The target is the DUF951 domain-containing protein from Criibacterium.

Target sequence: MEIKKSNEIAGKYLVLDNANEVASFIFQKQELEPYSNIKNGKWLSNFDYVSIYNIQTGINSSDLVDKIITLAINTCKKKQIRSLRSHIIKNNDEYKTILKSHGFKHCGFVNIEEIEYAAYELLVIPYVLGDRVMLKKEHPCGGNTFKISRLGMDIKLECEKCGSIVWLKRSDLNKRVKKRL

Starting binder: MSIDFTGNDSQGRLYVQLSDGRIFRADADLEPVSTDDPEDVLDNGEEVFDEDELSPEVLEMLRAFLQFSREFD

All structures here are computed, and every verdict on binding is a prediction from the modelled interface, not a measurement.

What happens when the binder's aspartate 4 changes to glutamate, threonine 6 to isoleucine and glutamate 71 to phenylalanine?

Result: Predicted affinity is far lower, with no reliable placement on the target. In the first strand, Asp4 forms a salt bridge with target Lys78, and Thr6 hydrogen-bonds to target Asn74 and Lys77. Isoleucine lacks threonine's hydroxyl, which may matter, while Glu71, in the second helix, has little contact to lose. The starting binder remains the template.

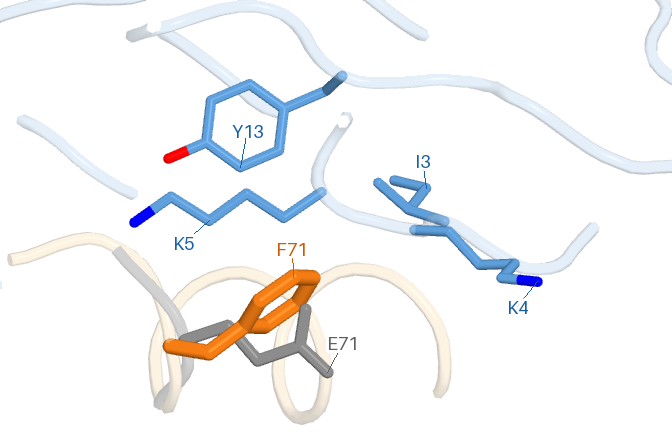
Glutamate 71 to phenylalanine near target Ile3, Lys4, Lys5 and Tyr13, with the old side chain gray, the new one orange and the target blue. In every panel, a dashed line is a polar contact in that particular model; only those that persist from model to model count as bonds in the text.

How does a candidate fare with isoleucine 3 to glutamate, phenylalanine 5 to glycine and glutamine 67 to valine?

Result: It is a much poorer predicted binder, and its position is uncertain. The template's Ile3, in a loop, only grazes the target, but Phe5 rests against target Asn74 and Gln67 hydrogen-bonds to the backbone of target Ile3. Glycine could loosen the first strand, and valine's side chain cannot make that bond.

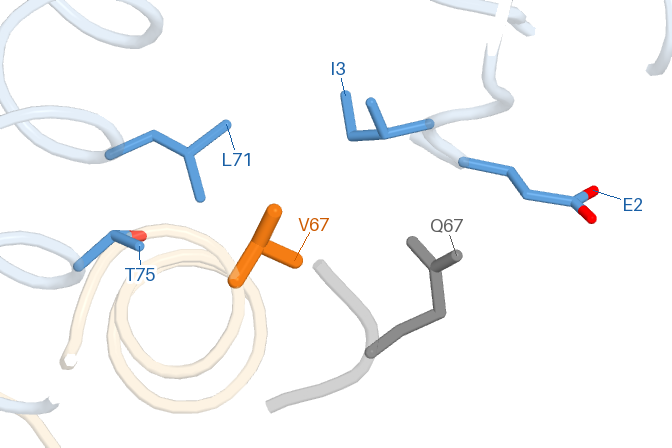
Glutamine 67 to valine, overlaid on the template's pose near target Glu2, Ile3, Leu71 and Thr75.

What about alanine 64 to arginine, phenylalanine 68 to tyrosine and phenylalanine 72 to methionine?

Result: The modelled interaction gets far weaker, leaving no trustworthy pose. In the second helix, Ala64 touches target Met1, and Phe68 nestles among target Ile3, Tyr13, Phe25, Phe27, Leu71 and Thr75. Just beyond, Phe72 also meets target Phe27. This largely hydrophobic patch may resist an added charge or hydroxyl, or miss the second ring.

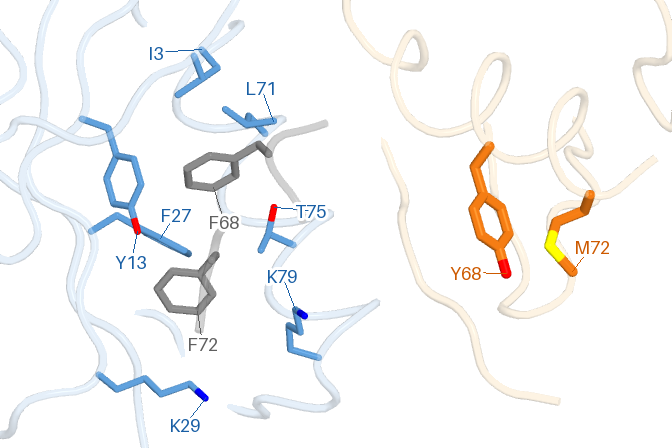
Phenylalanine 72 to methionine and phenylalanine 68 to tyrosine, overlaid near target Tyr13, Phe27, Leu71 and Thr75.

What follows from serine 2 to threonine, threonine 35 to serine and proline 38 to alanine?

Result: Predicted affinity is higher, and this candidate becomes the template. Before and after, loop positions 2 and 35 only brush target Gln80 and Lys77, respectively, and position 38, in the first helix, makes no lasting contact. Binder Asp73 gains a salt bridge to target Lys79, while Phe72 loses its backbone bond there. These contacts do not clearly explain the gain.

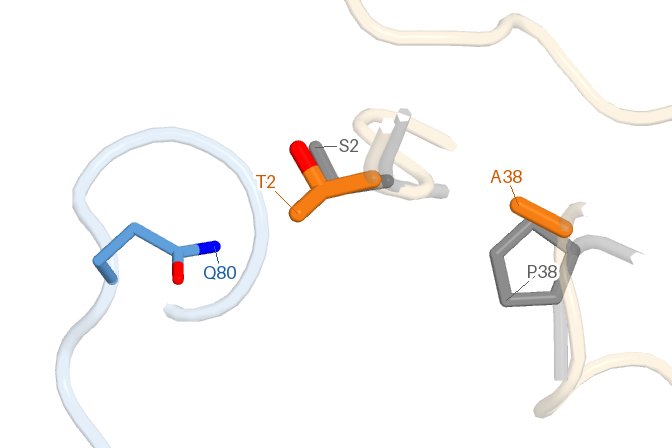
Serine 2 to threonine and proline 38 to alanine, with target Gln80.

What does alanine 64 to valine do?

Result: The modelled interaction is about as strong, so the template stays. Valine keeps target Met1 and also reaches target Ile3 and Leu71. However, binder Glu60 loses its salt bridge to target Lys67, and Met61 loses contact with target Met1 and Lys67. Gains and losses along the helix seem to cancel.

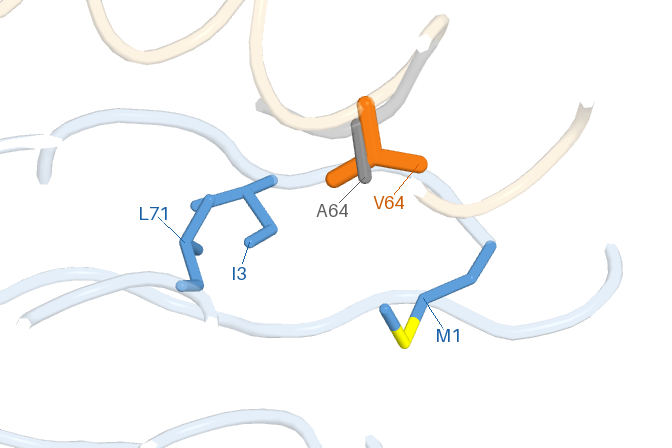
Alanine 64 to valine beside target Met1, Ile3 and Leu71.

And phenylalanine 5 to alanine?

Result: This is a far poorer predicted binder. Alanine no longer reaches target Asn74, and its strand neighbours suffer too. Asp4 loses its salt bridge to target Lys78, and Thr6 loses its backbone bond to target Asn74 and its bond to target Lys77. The ring probably helps hold the whole strand in place.

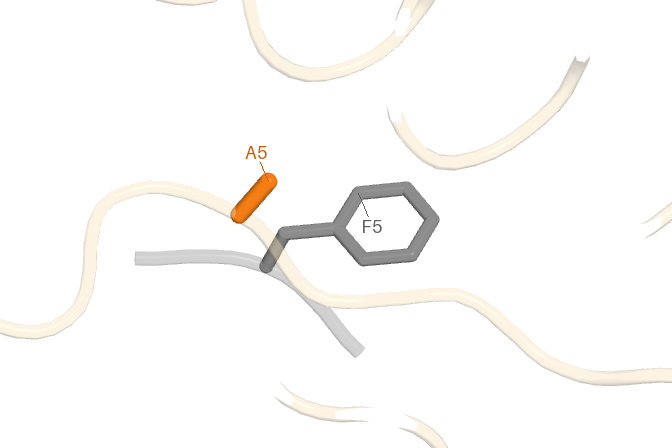
Phenylalanine 5 to alanine, with the old binder overlaid on the new pose.

How do phenylalanine 5 to histidine, phenylalanine 68 to threonine and phenylalanine 72 to leucine fare together?

Result: Predicted affinity falls sharply, and the binder cannot be placed with confidence. Histidine puts a more polar ring in the strand, threonine is probably too small for Phe68's hydrophobic patch, and leucine replaces a ring lying against target Phe27 and Val50. The edits' separate effects are unknown.

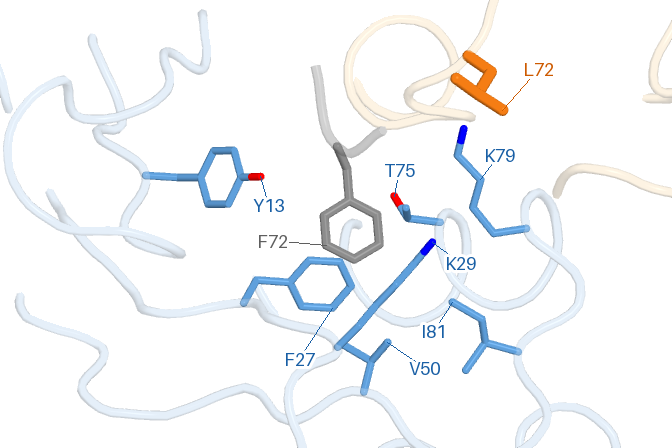
Phenylalanine 72 to leucine, overlaid near target Phe27, Lys29, Val50 and Lys79.

What comes of phenylalanine 65 to isoleucine, glutamine 67 to isoleucine and phenylalanine 68 to arginine?

Result: The modelled interaction becomes much weaker, with no dependable pose. The template's Phe65 lies against target Asn74, Thr75 and Lys78. Isoleucine cannot supply Gln67's side-chain hydrogen bond, and arginine brings a charge to Phe68's hydrophobic patch. That charge is a plausible cause, though it is not tested alone.

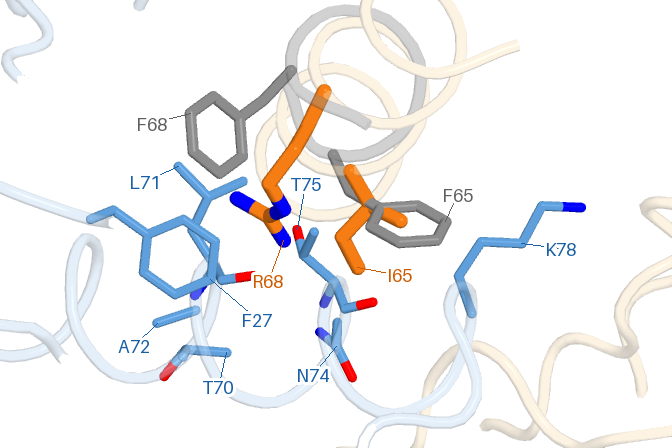
Phenylalanine 68 to arginine and phenylalanine 65 to isoleucine, overlaid near target Phe27, Leu71, Asn74 and Thr75.

What about phenylalanine 65 to valine?

Result: Predicted affinity is far higher, making this the new template. Valine keeps target Asn74 and trades Thr75 and Lys78 for Leu71. Binder Leu66 now meets target Lys78, Thr2 meets target Gln80, and Asp36 gains a backbone bond to target Arg170. The smaller side chain may let the helix seat better, despite lost contacts with target Met1 and Lys67. It also suggests that shrinking position 65 is not what harms the previous candidate.

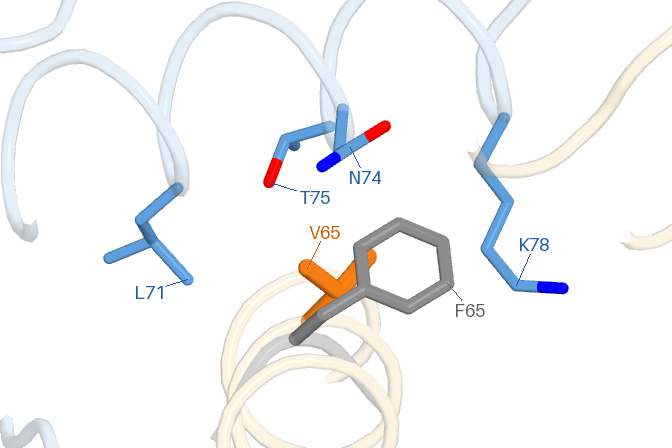
Phenylalanine 65 to valine beside target Leu71, Asn74, Thr75 and Lys78.

What happens with phenylalanine 5 to tyrosine, glutamate 60 to leucine and leucine 66 to proline?

Result: The candidate is a much poorer predicted binder with no credible pose. Tyrosine adds a hydroxyl to the strand's ring, and leucine cannot reproduce Glu60's hydrogen bond to the backbone of target Met1. Proline, which has no backbone amide hydrogen, may disrupt the second helix where Leu66 meets target Lys78.

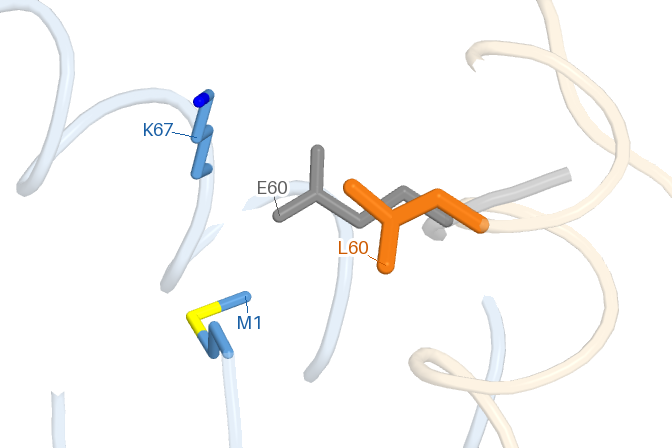
Glutamate 60 to leucine, overlaid near target Met1 and Lys67.

What does aspartate 40 to alanine do?

Result: Predicted affinity is essentially unchanged, and the edit is not kept. In the first helix, Asp40 leans on target Met153, which alanine only skims. Binder Glu39 takes up contact with target Gly152 and Met153 as Asp37 lets go, and Asp36 loses its backbone bond to target Arg170. Neighbouring residues seem able to substitute for one another here.

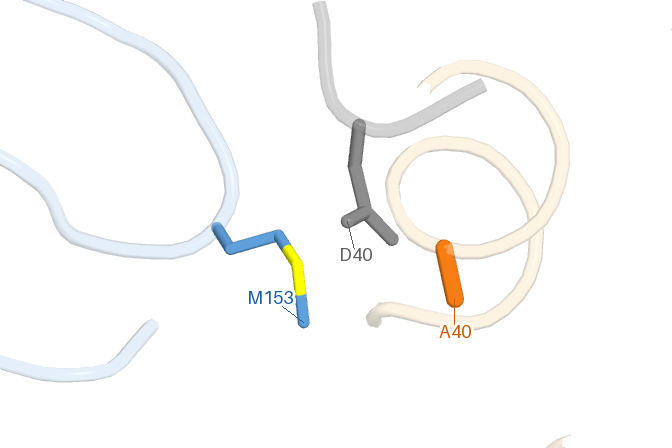
Aspartate 40 to alanine near target Met153, with the old binder overlaid on the new pose.

And asparagine 8 to threonine?

Result: The modelled interaction holds about level, so the template stands. Neither side chain at this strand position keeps contact with the target. Binder Ala64 regains target Met1, with no evident benefit.

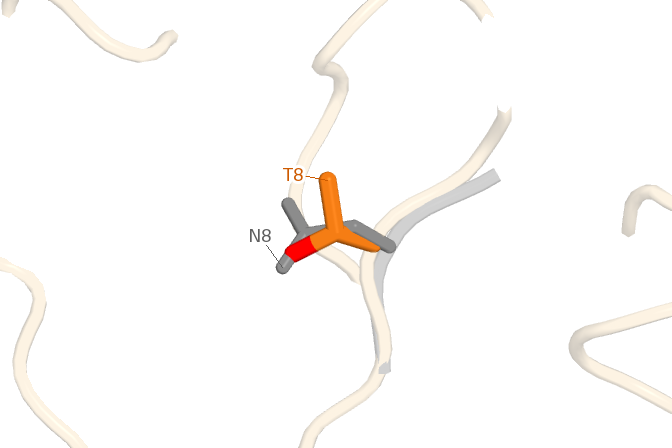
Asparagine 8 to threonine, with no target residue close enough to draw.

What follows from glutamate 31 to leucine, aspartate 40 to alanine and glutamate 47 to glutamine?

Result: This is a better predicted binder and becomes the template. Positions 31 and 47 lie in loops off the interface, and Ala40 leaves target Met153. Binder Asp43 takes over that contact and Glu39 gains a salt bridge to target Arg170, while Asp36 and Asp37 lose hydrogen bonds. Removing negative charges may reposition this acidic region. Since Ala40 alone makes little difference, the gain probably needs at least one of the other edits.

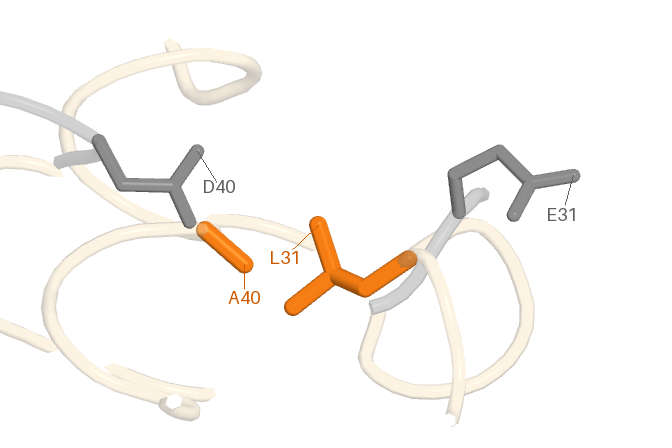
Aspartate 40 to alanine and glutamate 31 to leucine, with the old binder overlaid on the new pose.

How does a candidate fare with aspartate 43 to valine, methionine 61 to tyrosine and leucine 66 to glutamate?

Result: Predicted affinity drops steeply. Val43 loses target Met153, and binder Asp36 and Glu39 release target Arg170. Tyr61 keeps target Thr70 and Leu71 and adds hydrogen bonds to the target backbone, but Glu66 hardly reaches target Lys78 despite their opposite charges. The new bonds apparently cannot offset the lost packing and salt bridge.

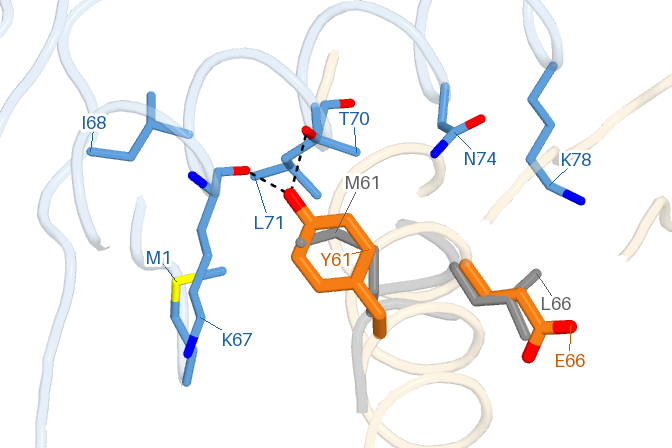
Methionine 61 to tyrosine and leucine 66 to glutamate near target Lys67, Thr70, Leu71 and Lys78.

What about methionine 61 to glutamate, valine 65 to serine and glutamine 67 to threonine?

Result: The modelled interaction is far weaker, and the binder shifts position. Glu61 and Ser65 only graze the target helix that methionine and valine lie snugly against. Thr67 loses target Ile3, and contacts with target Met153 and Arg170 also go. Shorter, more polar side chains probably leave this face poorly packed.

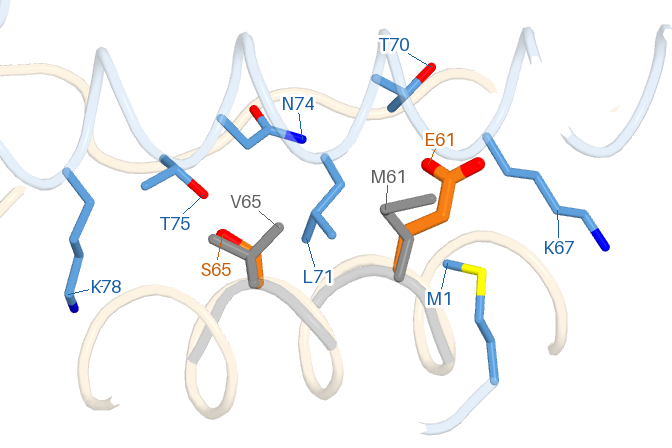
Methionine 61 to glutamate and valine 65 to serine near target Lys67, Thr70, Leu71 and Asn74.

The best design overall carries Thr2, Leu31, Ser35, Ala38, Ala40, Gln47 and Val65. It is a far better predicted binder than the start, and its interface is modelled with confidence.

Final binder: MTIDFTGNDSQGRLYVQLSDGRIFRADADLLPVSSDDAEAVLDNGEQVFDEDELSPEVLEMLRAVLQFSREFD

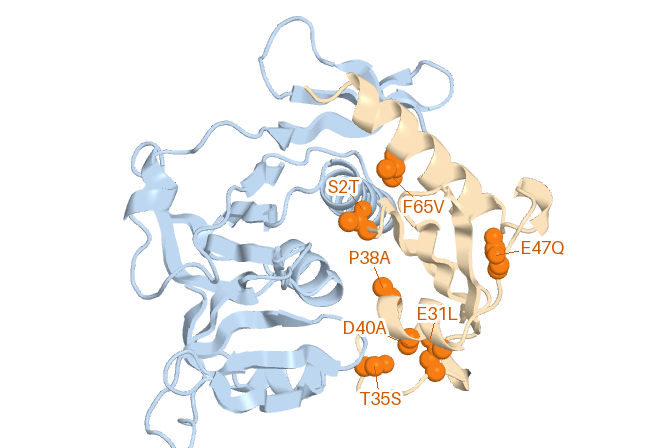
The final complex, with the target pale blue, the binder pale orange and the side chains that differ from the start as orange spheres.

The predictions favor a binder whose second helix presents a hydrophobic face: Met61 and a compact Val65 against target Leu71, Phe68 in the patch around target Tyr13, Phe25 and Phe27, and Leu66 and Phe72 at the edges. In the first strand, they favor Phe5 against target Asn74, flanked by Asp4 and Thr6 to engage target Lys78 and Lys77. Glu60 and Gln67 hydrogen-bond to the target's N-terminal backbone, while Glu39 pairs with target Arg170 and Asp43 covers target Met153.

They disfavor trimming Phe5, and combinations that replace Phe68 or Phe72, add proline to the second helix or make its contact face polar. Of these preferences, only those for Phe5 and Val65 rest on single edits.